A binding site laid out along helices poses an awkward chemical problem. Glycine and alanine leave little to grip, larger nonpolar side chains need a close fit, and nearby charges are costly to pull out of water. Here the site belongs to a phasin protein from Rhodobacterales, and the binder is an antibody Fv. All structures and outcomes are computational: they come from prediction, and nothing has been measured in an assay.

Target sequence: MSDLELFTKAMHGAAELVDRYGEEFLPAFIAMEEQVRIAQQQSTAMSRALATAKEMAAKSRRSKSYQR

Starting Fv: VH: QVQLVQSGAEVKKPGASVKVSCKASGYIGVFYELHWVRQAPGQGLEWMGETLMQFPKTTYNEKFKGKATMTRDTSTSTAYMELSSLRSEDTAVYYCTIRDLGDDDITYWGQGTLVTVSS VL: DIVMTQTPLSLSVTPGQPASISCRSSQSVLDSNGNNKLEWYLQKPGQSPKLLIYKASNRFSGVPDRFSGSGSGTDFTLKISRVEAEDVGVYYCFQSLQDPLTFGQGTKLEIK

Co-folded model of the target and the binder:
């Protein structure tokens, strides 16, 4: 089970606790919500890094061509 | 896999107390409930109460308030139920069961603990 | 308390034939999201109960497709399309909407 799957399930569980028992479980929900956000960023980090490097390389080639 | 292993069978006299344990292993979920269910000989299932394992929150079936005390030890993933002032009608198999929060309906059951109360 | 009433309480079935068990709740078990908080369990002889159906109609992982659940609100049915010898045991419906959580009385299924 990935971190994203794990923390999404935990966030849903905390939401259920808030629904049943009220605001005393809001801190648990907020904590899991943040973990989901972190895991989402991590799951796309490699793709975003590679896309950034490709954009930088394309920009560098364009700059050389125009500066001639 | 999740496994729930309960303590062994007990034979007690009326007026005594008993403490049943339920140890969870292989569990992956962040939040889960541990429920206790009893089954008297030849009878159906009866819900006794639940403990949230990650929070100091226990909910009892009103029928068992004063009879049962449910506790947990998060460091060993173990839940306990103590039955006090035992009477012959407390003779039953006592099950623990886990419900994984956020998935609503994944349940696992312990093997049951027979508690026999006889004079 | 929500009372869960099963019928019949006992069933004797020839292998290969269908079986049907009814469960009625004294009040609706629908939650605010429209989910029926209704489960079916099978307790085979000498074993702990095992989950078959959750939210009235969803089969739990590993449960054969000959088991199906239906119904909503207060009236629910568990069906076994072709009973096999391994299906012997006691079937319980269970509501998880409101404390105290409650089981039906159980339906004992036997092979004829």
């Amino acid at each position: 089970m990935s971190d994203l799957e794990l923390f999404t399930k935990a966030m849903h569980g905390a939401a259920e606790l808030v629904d049943r028992y009220g605001e005393e479980f809001l801190p648990a929900f907020i904590a899991m919500e943040e973990q989901v956000r972190i895991a989402q960023q991590q799951s796309t980090a490699m793709s975003r890094a590679l896309a950034t490097a490709k954009e930088m390389a394309a920009k560098s080639r364009r700059s050389k061509s125009y500066q001639r | 896999q999740v496994q729930l292993v309960q303590s062994g069978a007990e034979v007690k006299k009326p007026g005594a107390s008993v403490k049943v344990s339920c140890k969870a292993s292989g569990y992956i979920g962040v939040f889960y409930e541990l429920h206790w269910v009893r089954q008297a000989p030849g009878q159906g299932l009866e819900w006794m109460g639940e403990t949230l394992m990650q929070f100091p929150k226990t909910t009892y079936n009103e029928k068992f308030k004063g009879k049962a005390t449910m506790t947990r030890d998060t460091s060993t993933s173990t839940a306990y139920m103590e039955l006090s002032s035992l009477r012959s009608e407390d003779t039953a198999v006592y099950y623990c069961t886990i419900r994984d929060l956020g998935d609503d309906d994944i349940t696992y059951w312990g093997q049951g603990t027979l508690v026999t109360v006889s004079s | 308390d929500i009372v869960m009433t099963q019928t019949p309480l006992s069933l004797s079935v020839t292998p290969g034939q269908p079986a049907s068990i009814s469960c009625r709740s004294s009040q609706s078990v629908l939650d605010s999201n429209g989910n029926n908080k209704l489960e079916w369990y099978l307790q085979k002889p000498g074993q702990s109960p095992k989950l078959l159906i959750y939210k009235a109609s969803n089969r739990f992982s590993g449960v054969p497709d000959r088991f199906s659940g239906s119904g909503s609100g207060t009236d629910f049915t568990l069906k076994i399309s072709r009973v096999e010898a391994e299906d012997v045991g006691v079937y319980y419906c269970f509501q998880s909407l409101q404390d105290p959580l409650t089981f039906g009385q159980g339906t004992k299924l036997e092979i004829k």

Numbering runs sequentially along each chain rather than by an antibody scheme. Binder residues carry the label VH or VL, and each round is compared with the parent sequence, the best design so far.

Do VH Glu33Leu, Lys57Arg and Leu101Ile improve predicted binding, or are they a liability?

Result: They're a liability. In the parent sequence, VH Glu33 forms a salt bridge with target Arg20, while VH Lys57 and Leu101 rest against target Tyr21 and Leu17. The variant has no reliable placement on the target. Leucine cannot pair with arginine's charge, a plausible cost, though the replacements can't be judged separately.

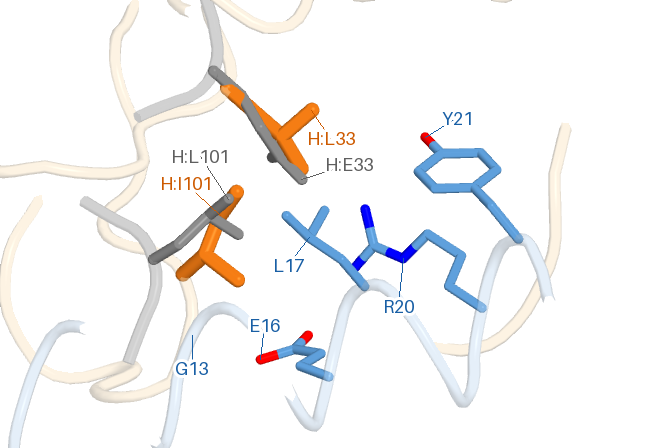
VH Leu101Ile and Glu33Leu near target Leu17 and Arg20, with old side chains in gray, new ones in orange and target residues in blue. In every panel, a dashed line is a polar contact in that particular model; some don't hold up in repeat predictions, and the text doesn't count them.

Briefly: VH Lys57His and Asp103Gly, and binding?

Result: They improve it in the prediction, and both join the parent sequence. VH His57 reaches target Phe25 as well as Tyr21, and VH Thr59 gains a hydrogen bond to that tyrosine. A ring may suit this aromatic patch. VH Gly103 only grazes target Lys9, as the aspartate did, but could contribute through loop flexibility.

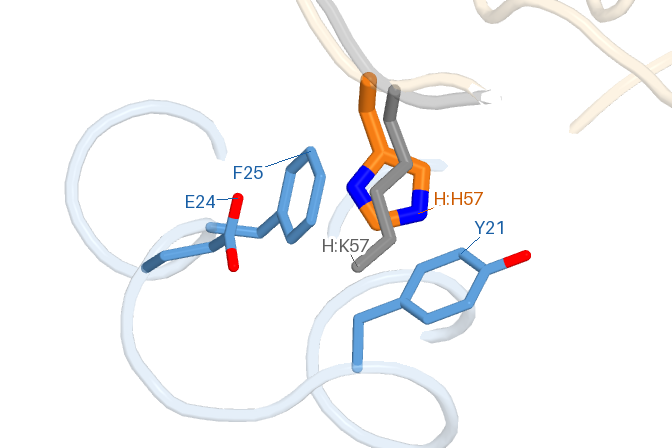
VH Lys57His beside target Tyr21, Glu24 and Phe25.

Do VH Phe31Ser, VH Phe55Asn and VL Leu101Lys strengthen or weaken the modelled complex?

Result: They weaken it greatly, and no convincing arrangement emerges. In the parent sequence, VH Phe31 covers target Ala10 and Met32, and VH Phe55 lies against target Leu17, Phe25 and Ala28. Small polar side chains probably cannot fill those greasy spaces. VL Leu101 has no consistent contact to lose.

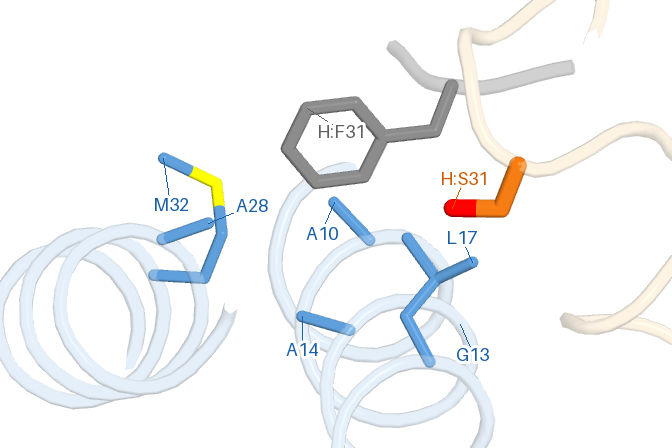
VH Phe31Ser near target Ala10, Ala14 and Met32.

Is a variant with VH Glu50Tyr, VL Ser96Gly and VL Asp99Gly expected to bind better or worse than the parent sequence?

Result: Worse. VH Tyr50 keeps the glutamate's hydrogen bond to target Tyr21, and the VL replacements give up only a glancing contact between VL Asp99 and the same tyrosine. The contacts explain little, though removing two acids near target Arg20 may matter.

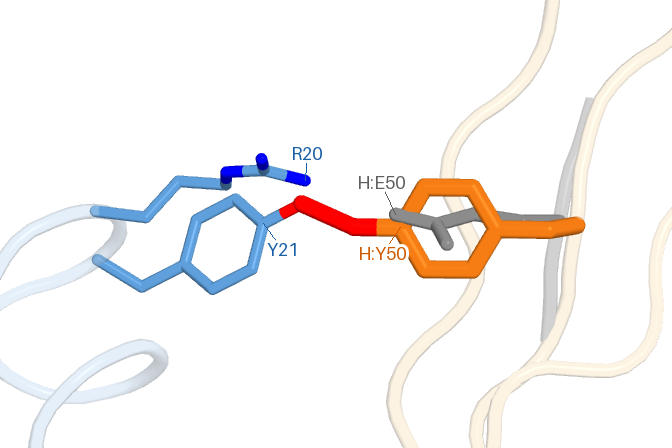
VH Glu50Tyr beside target Arg20 and Tyr21.

Do VH Phe31Gln, His57Thr and Leu101Thr help predicted binding or harm it?

Result: They harm it badly, leaving the binding mode uncertain. The original side chains cover target Ala10 and Met32, Tyr21 and Phe25, and Leu17, respectively. Shrinking all three to polar alternatives likely strips away too much packing.

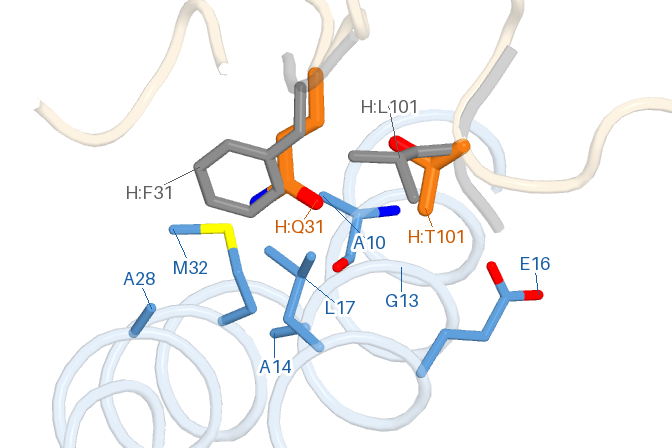
VH Phe31Gln and Leu101Thr, laid onto the parent's pose, near target Ala10, Leu17 and Met32.

What do VH Leu52Ile and Gly103Leu do to binding?

Result: They severely impair it in the model, which finds no dependable fit. The parent's VH Leu52 nestles against target Leu17 and Phe25, while VH Gly103 skims target Lys9. Isoleucine branches closer to the backbone and may fit poorly, or the new leucine may crowd CDR-H3.

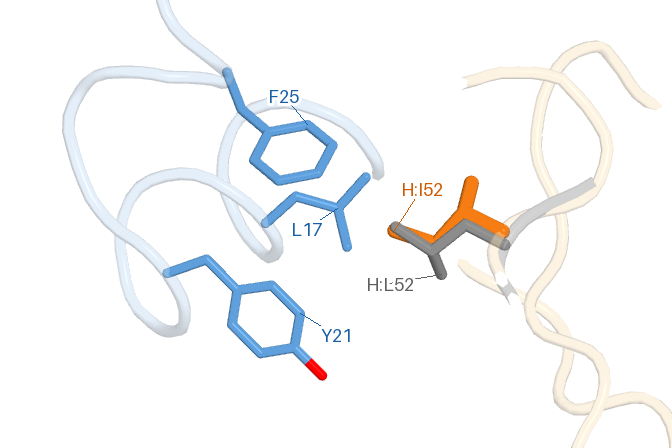
VH Leu52Ile among target Leu17, Tyr21 and Phe25.

Do VH Leu34Ile and Thr58Val make the computed complex stronger or weaker?

Result: Stronger, and both are carried forward. Neither position touches the target consistently, before or after, so contacts don't explain the gain. They may act through their neighbours, VH Glu33 and His57.

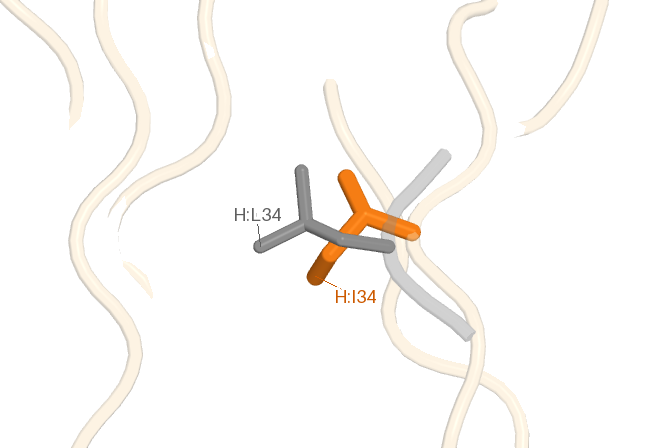
VH Leu34Ile, with no target residue close enough to draw.

With VH Ile28Leu, VH Gly29Leu and VL Val29Leu, should we expect better or worse binding?

Result: Far worse. VH Ile28 loses its packing against target Met1 and its backbone hydrogen bond to target Lys9, and VH Gly29's faint contact with target Leu6 disappears. None of the new leucines engages the target, and VH Glu50 loses its hydrogen bond to target Tyr21. CDR-H1 may be sitting differently.

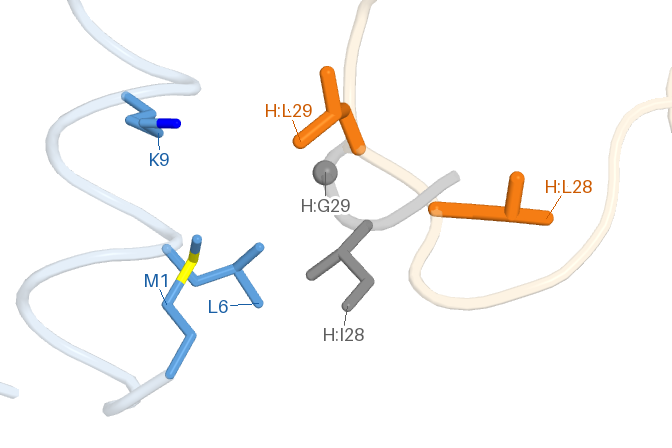
VH Gly29Leu and Ile28Leu near target Met1, Leu6 and Lys9.

Are VH Leu52Ile and Gly103Ser an asset or a liability?

Result: A large predicted liability. VH Ile52 still meets target Leu17 and Phe25, and VH Ser103 makes fuller contact with target Lys9 than glycine does, so the contacts offer no clear cause. The isoleucine is suspect after two poor showings, but both times VH Gly103 changes too.

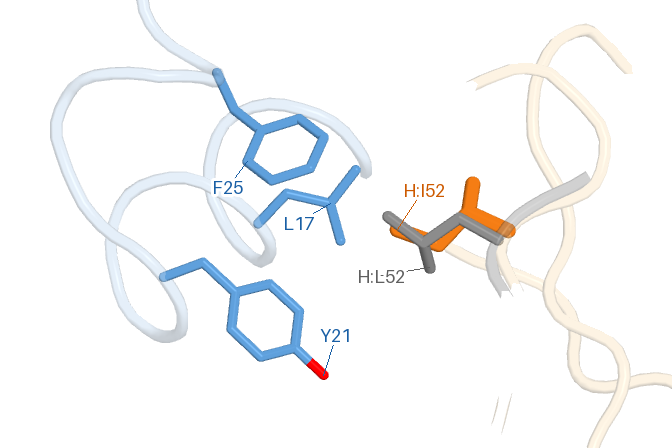
VH Leu52Ile with target Leu17, Tyr21 and Phe25.

Briefly: VH Ile28Trp and VL Asp99Lys, and predicted binding?

Result: They impair it sharply. VH Trp28 merely brushes target Leu6 and Lys9, giving up isoleucine's hold on target Met1 and the backbone hydrogen bond. VL Lys99 gains a hydrogen bond to target Tyr21 but puts positive charge beside target Arg20, whose salt bridge with VH Glu50 is lost. Repulsion and poorer packing plausibly outweigh a new contact between VH Phe31 and target Ala14.

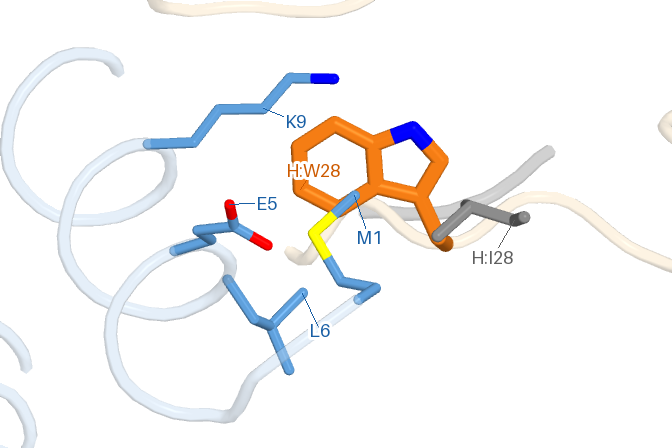
VH Ile28Trp near target Met1, Leu6 and Lys9.

Do VH Leu101Ile and Gly102Ile strengthen or weaken the predicted complex?

Result: They weaken it greatly, and the Fv has no trustworthy position. In the parent sequence, VH Leu101 presses on target Leu17 and the backbone of VH Gly102 hydrogen bonds to target Glu16. Two adjacent beta-branched residues may prevent the loop from taking that shape.

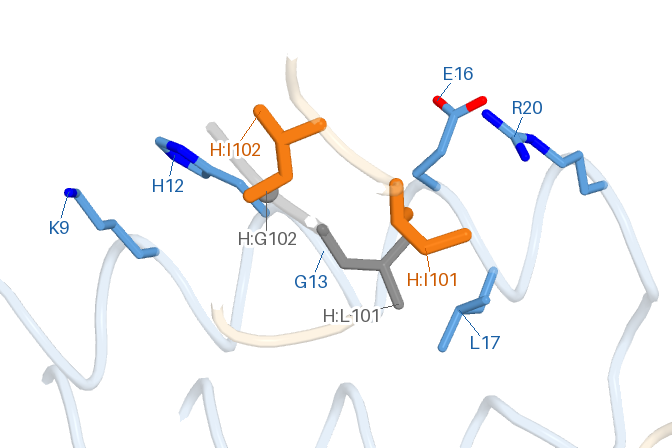
VH Leu101Ile and Gly102Ile near target Gly13, Glu16 and Leu17.

Is the VH Gly29Leu, Asp100Gln and Ile106Val variant expected to bind better or worse than the parent sequence?

Result: Better, and it becomes the parent sequence. Where glycine only grazes target Leu6, VH Leu29 packs against target Met1 and Lys9. VH Phe31 extends to target Ala14 and Leu17, and VH Leu101 to target Gly13. This packing seems to outweigh the loss of VH Asp100's salt bridge to target Lys9, VH Ile28's contact with target Met1 and VH Phe55's with target Leu17. VH position 106 stays out of contact. Since VH Gly29Leu also appears in an earlier losing variant, its value may depend on its companions.

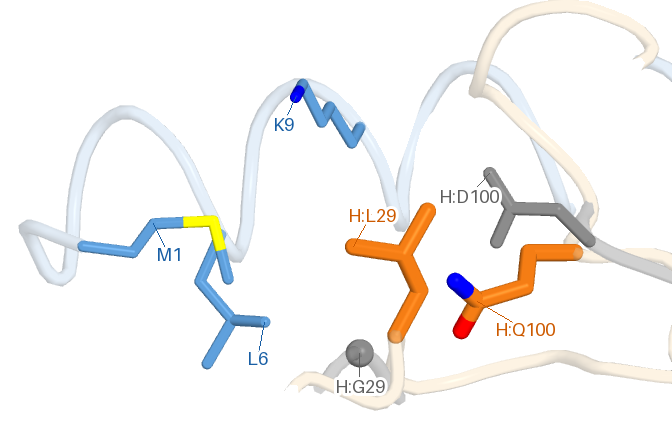
VH Gly29Leu and Asp100Gln near target Met1, Leu6 and Lys9.

Do VH Ile28Val, Val30Pro and Glu50Met improve modelled binding, or are they a liability?

Result: They're a serious liability, and the Fv shifts. VH Val28 skims target Leu6 as before, VH Pro30 adds target Phe7 and Met32 to valine's contacts, and VH Met50 packs against target Tyr21 and Phe25. But VH Leu29, Phe55 and Leu101 let go of target Met1, Phe25 and Leu17, respectively. The new contacts apparently don't repay those losses.

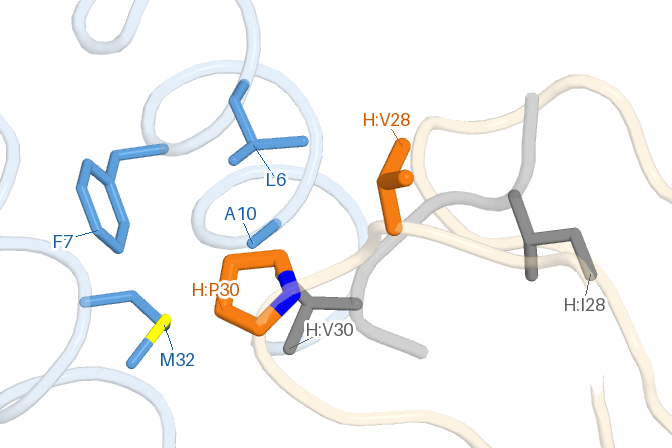
VH Val30Pro and Ile28Val near target Leu6, Phe7, Ala10 and Met32.

How do VH Leu29Ile and Thr59Ser affect binding?

Result: They impair it heavily in the prediction. VH Ile29 trades target Met1 and Lys9 for Leu6, which VH Val30 loses. VH Ser59 drops threonine's light touch on target Tyr21, although VH Phe55 regains target Leu17. Isoleucine's branching may misalign CDR-H1.

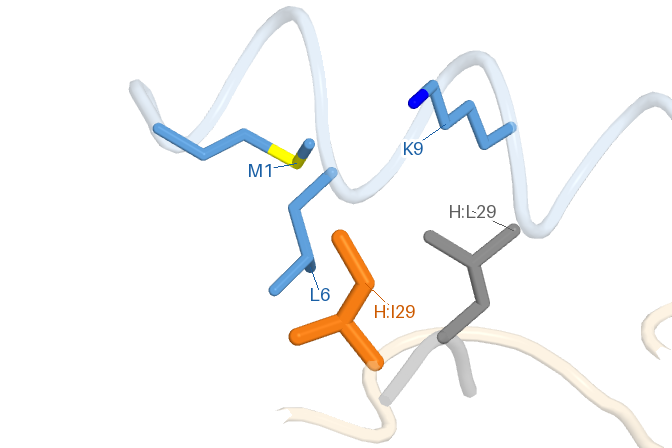
VH Leu29Ile near target Met1, Leu6 and Lys9.

Do VH Tyr27Gly and Phe31Leu strengthen or weaken the computed complex?

Result: They weaken it drastically, with no credible docked arrangement. The parent's VH Phe31 spans target Ala10, Ala14, Leu17 and Met32, and leucine is probably too small to do the same. VH Tyr27 hardly reaches target Met1, but its removal could loosen the loop.

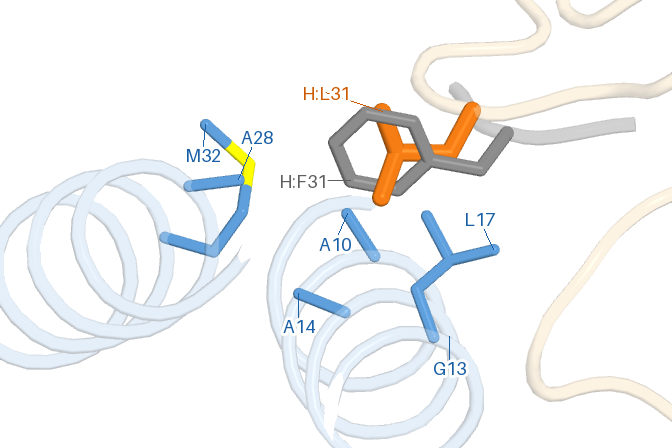
VH Phe31Leu among target Ala10, Ala14, Leu17 and Met32.

Is a variant with VH His57Ile and VL Phe60Ala predicted to bind better or worse?

Result: Neither; it's about the same, so the parent sequence stays. VH His57 by now only brushes target Glu24 and Phe25, whereas isoleucine packs against target Tyr21 and Phe25. VL position 60 makes no regular contact either way. A ring at VH position 57 seems optional.

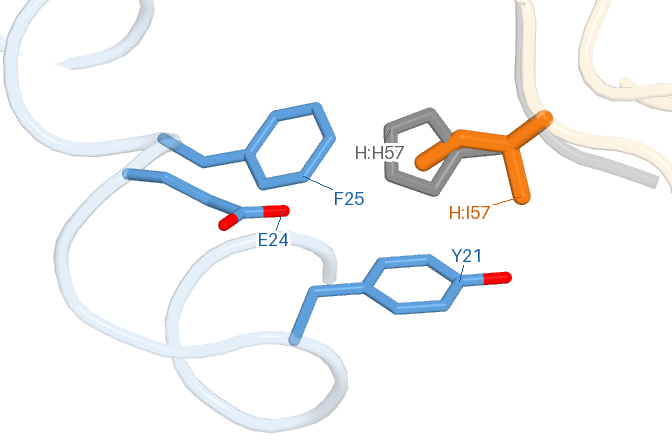
VH His57Ile beside target Tyr21, Glu24 and Phe25.

Do VH Val30Leu, Phe31Leu and Glu50Ile help predicted binding or harm it?

Result: They harm it, and the Fv moves. Both new leucines abandon their predecessors' contacts for target Phe7, which VH Leu30 scarcely reaches. VH Ile50 packs against target Tyr21, but VH Leu29 leaves target Met1 and Lys9, and VH Glu33 loses its salt bridge to target Arg20. Extra contacts from VH Trp47 and Phe55 seem insufficient compensation.

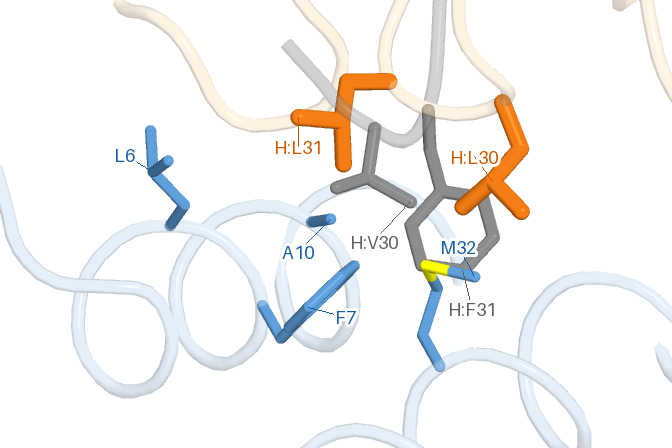
VH Phe31Leu and Val30Leu, with the parent laid onto the new pose, near target Leu6, Phe7, Ala10 and Met32.

Briefly: VH Glu33Asp, His57Arg and Gly102Thr, and binding?

Result: They impair it greatly in the model. VH Arg57 packs against target Tyr21 and Phe25 and forms a salt bridge with target Glu24. VH Thr102 meets target Lys9, while the backbone hydrogen bond to target Glu16 passes to VH Gly103. But VH Asp33, one carbon shorter than glutamate, barely reaches target Arg20. That lost salt bridge is a likely cost, though it isn't tested alone.

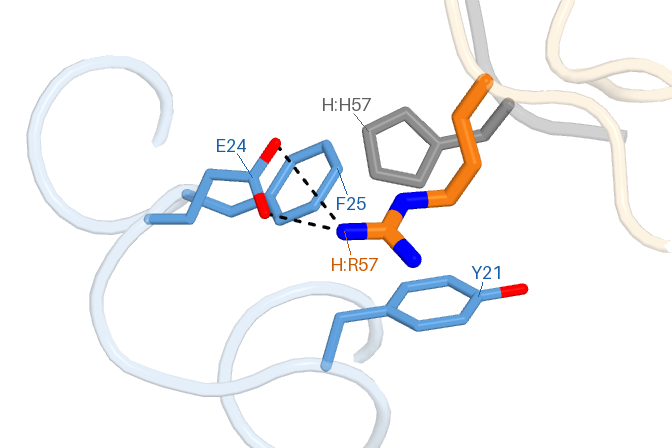
VH His57Arg beside target Tyr21, Glu24 and Phe25.

The best design overall comes from round 12 and carries VH Gly29Leu, Leu34Ile, Lys57His, Thr58Val, Asp100Gln, Asp103Gly and Ile106Val, with VL unchanged. It is predicted to bind far better than the starting Fv, with moderate confidence in the interface.

Final Fv: VH: QVQLVQSGAEVKKPGASVKVSCKASGYILVFYEIHWVRQAPGQGLEWMGETLMQFPHVTYNEKFKGKATMTRDTSTSTAYMELSSLRSEDTAVYYCTIRQLGGDDVTYWGQGTLVTVSS VL: DIVMTQTPLSLSVTPGQPASISCRSSQSVLDSNGNNKLEWYLQKPGQSPKLLIYKASNRFSGVPDRFSGSGSGTDFTLKISRVEAEDVGVYYCFQSLQDPLTFGQGTKLEIK

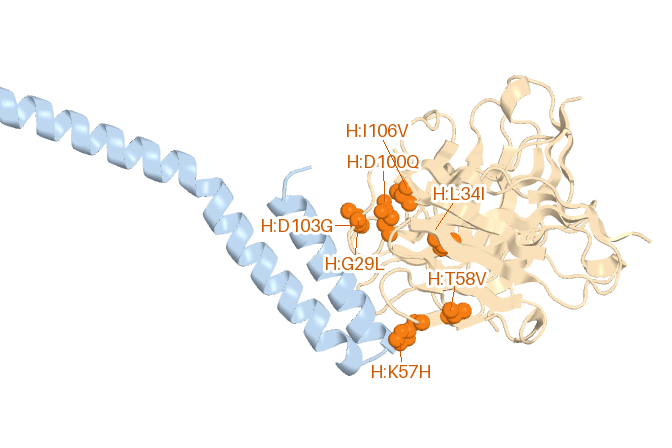
The whole final complex, with the target in pale blue, the binder in pale orange and side chains that differ from the start as orange spheres.

For this target, the predictions favor a closely fitted nonpolar surface supplied by VH. In CDR-H1, that means Leu29 against target Met1 and Lys9, compact Val30 against target Leu6 and Ala10, and the broad ring of Phe31 over target Ala10, Ala14, Leu17 and Met32. VH Leu52 and Phe55 share target Phe25, and VH Leu52 and Leu101 share target Leu17. The favored polar contacts are VH Glu33, long enough to reach target Arg20, and the backbone of VH Gly102 at target Glu16. VH position 57 appears to accept histidine or isoleucine, and a salt bridge to target Lys9 seems dispensable.

Because replacements always come in groups, the cautions are inferences. The predictions argue against smaller or polar substitutes for the two phenylalanines, isoleucine in place of the contact leucines, and side chains added at VH Gly102 or Gly103. They also disfavor positive charge near target Arg20, replacing VH Ile28 or Glu50, and extra packing that pulls the Fv off its existing contacts.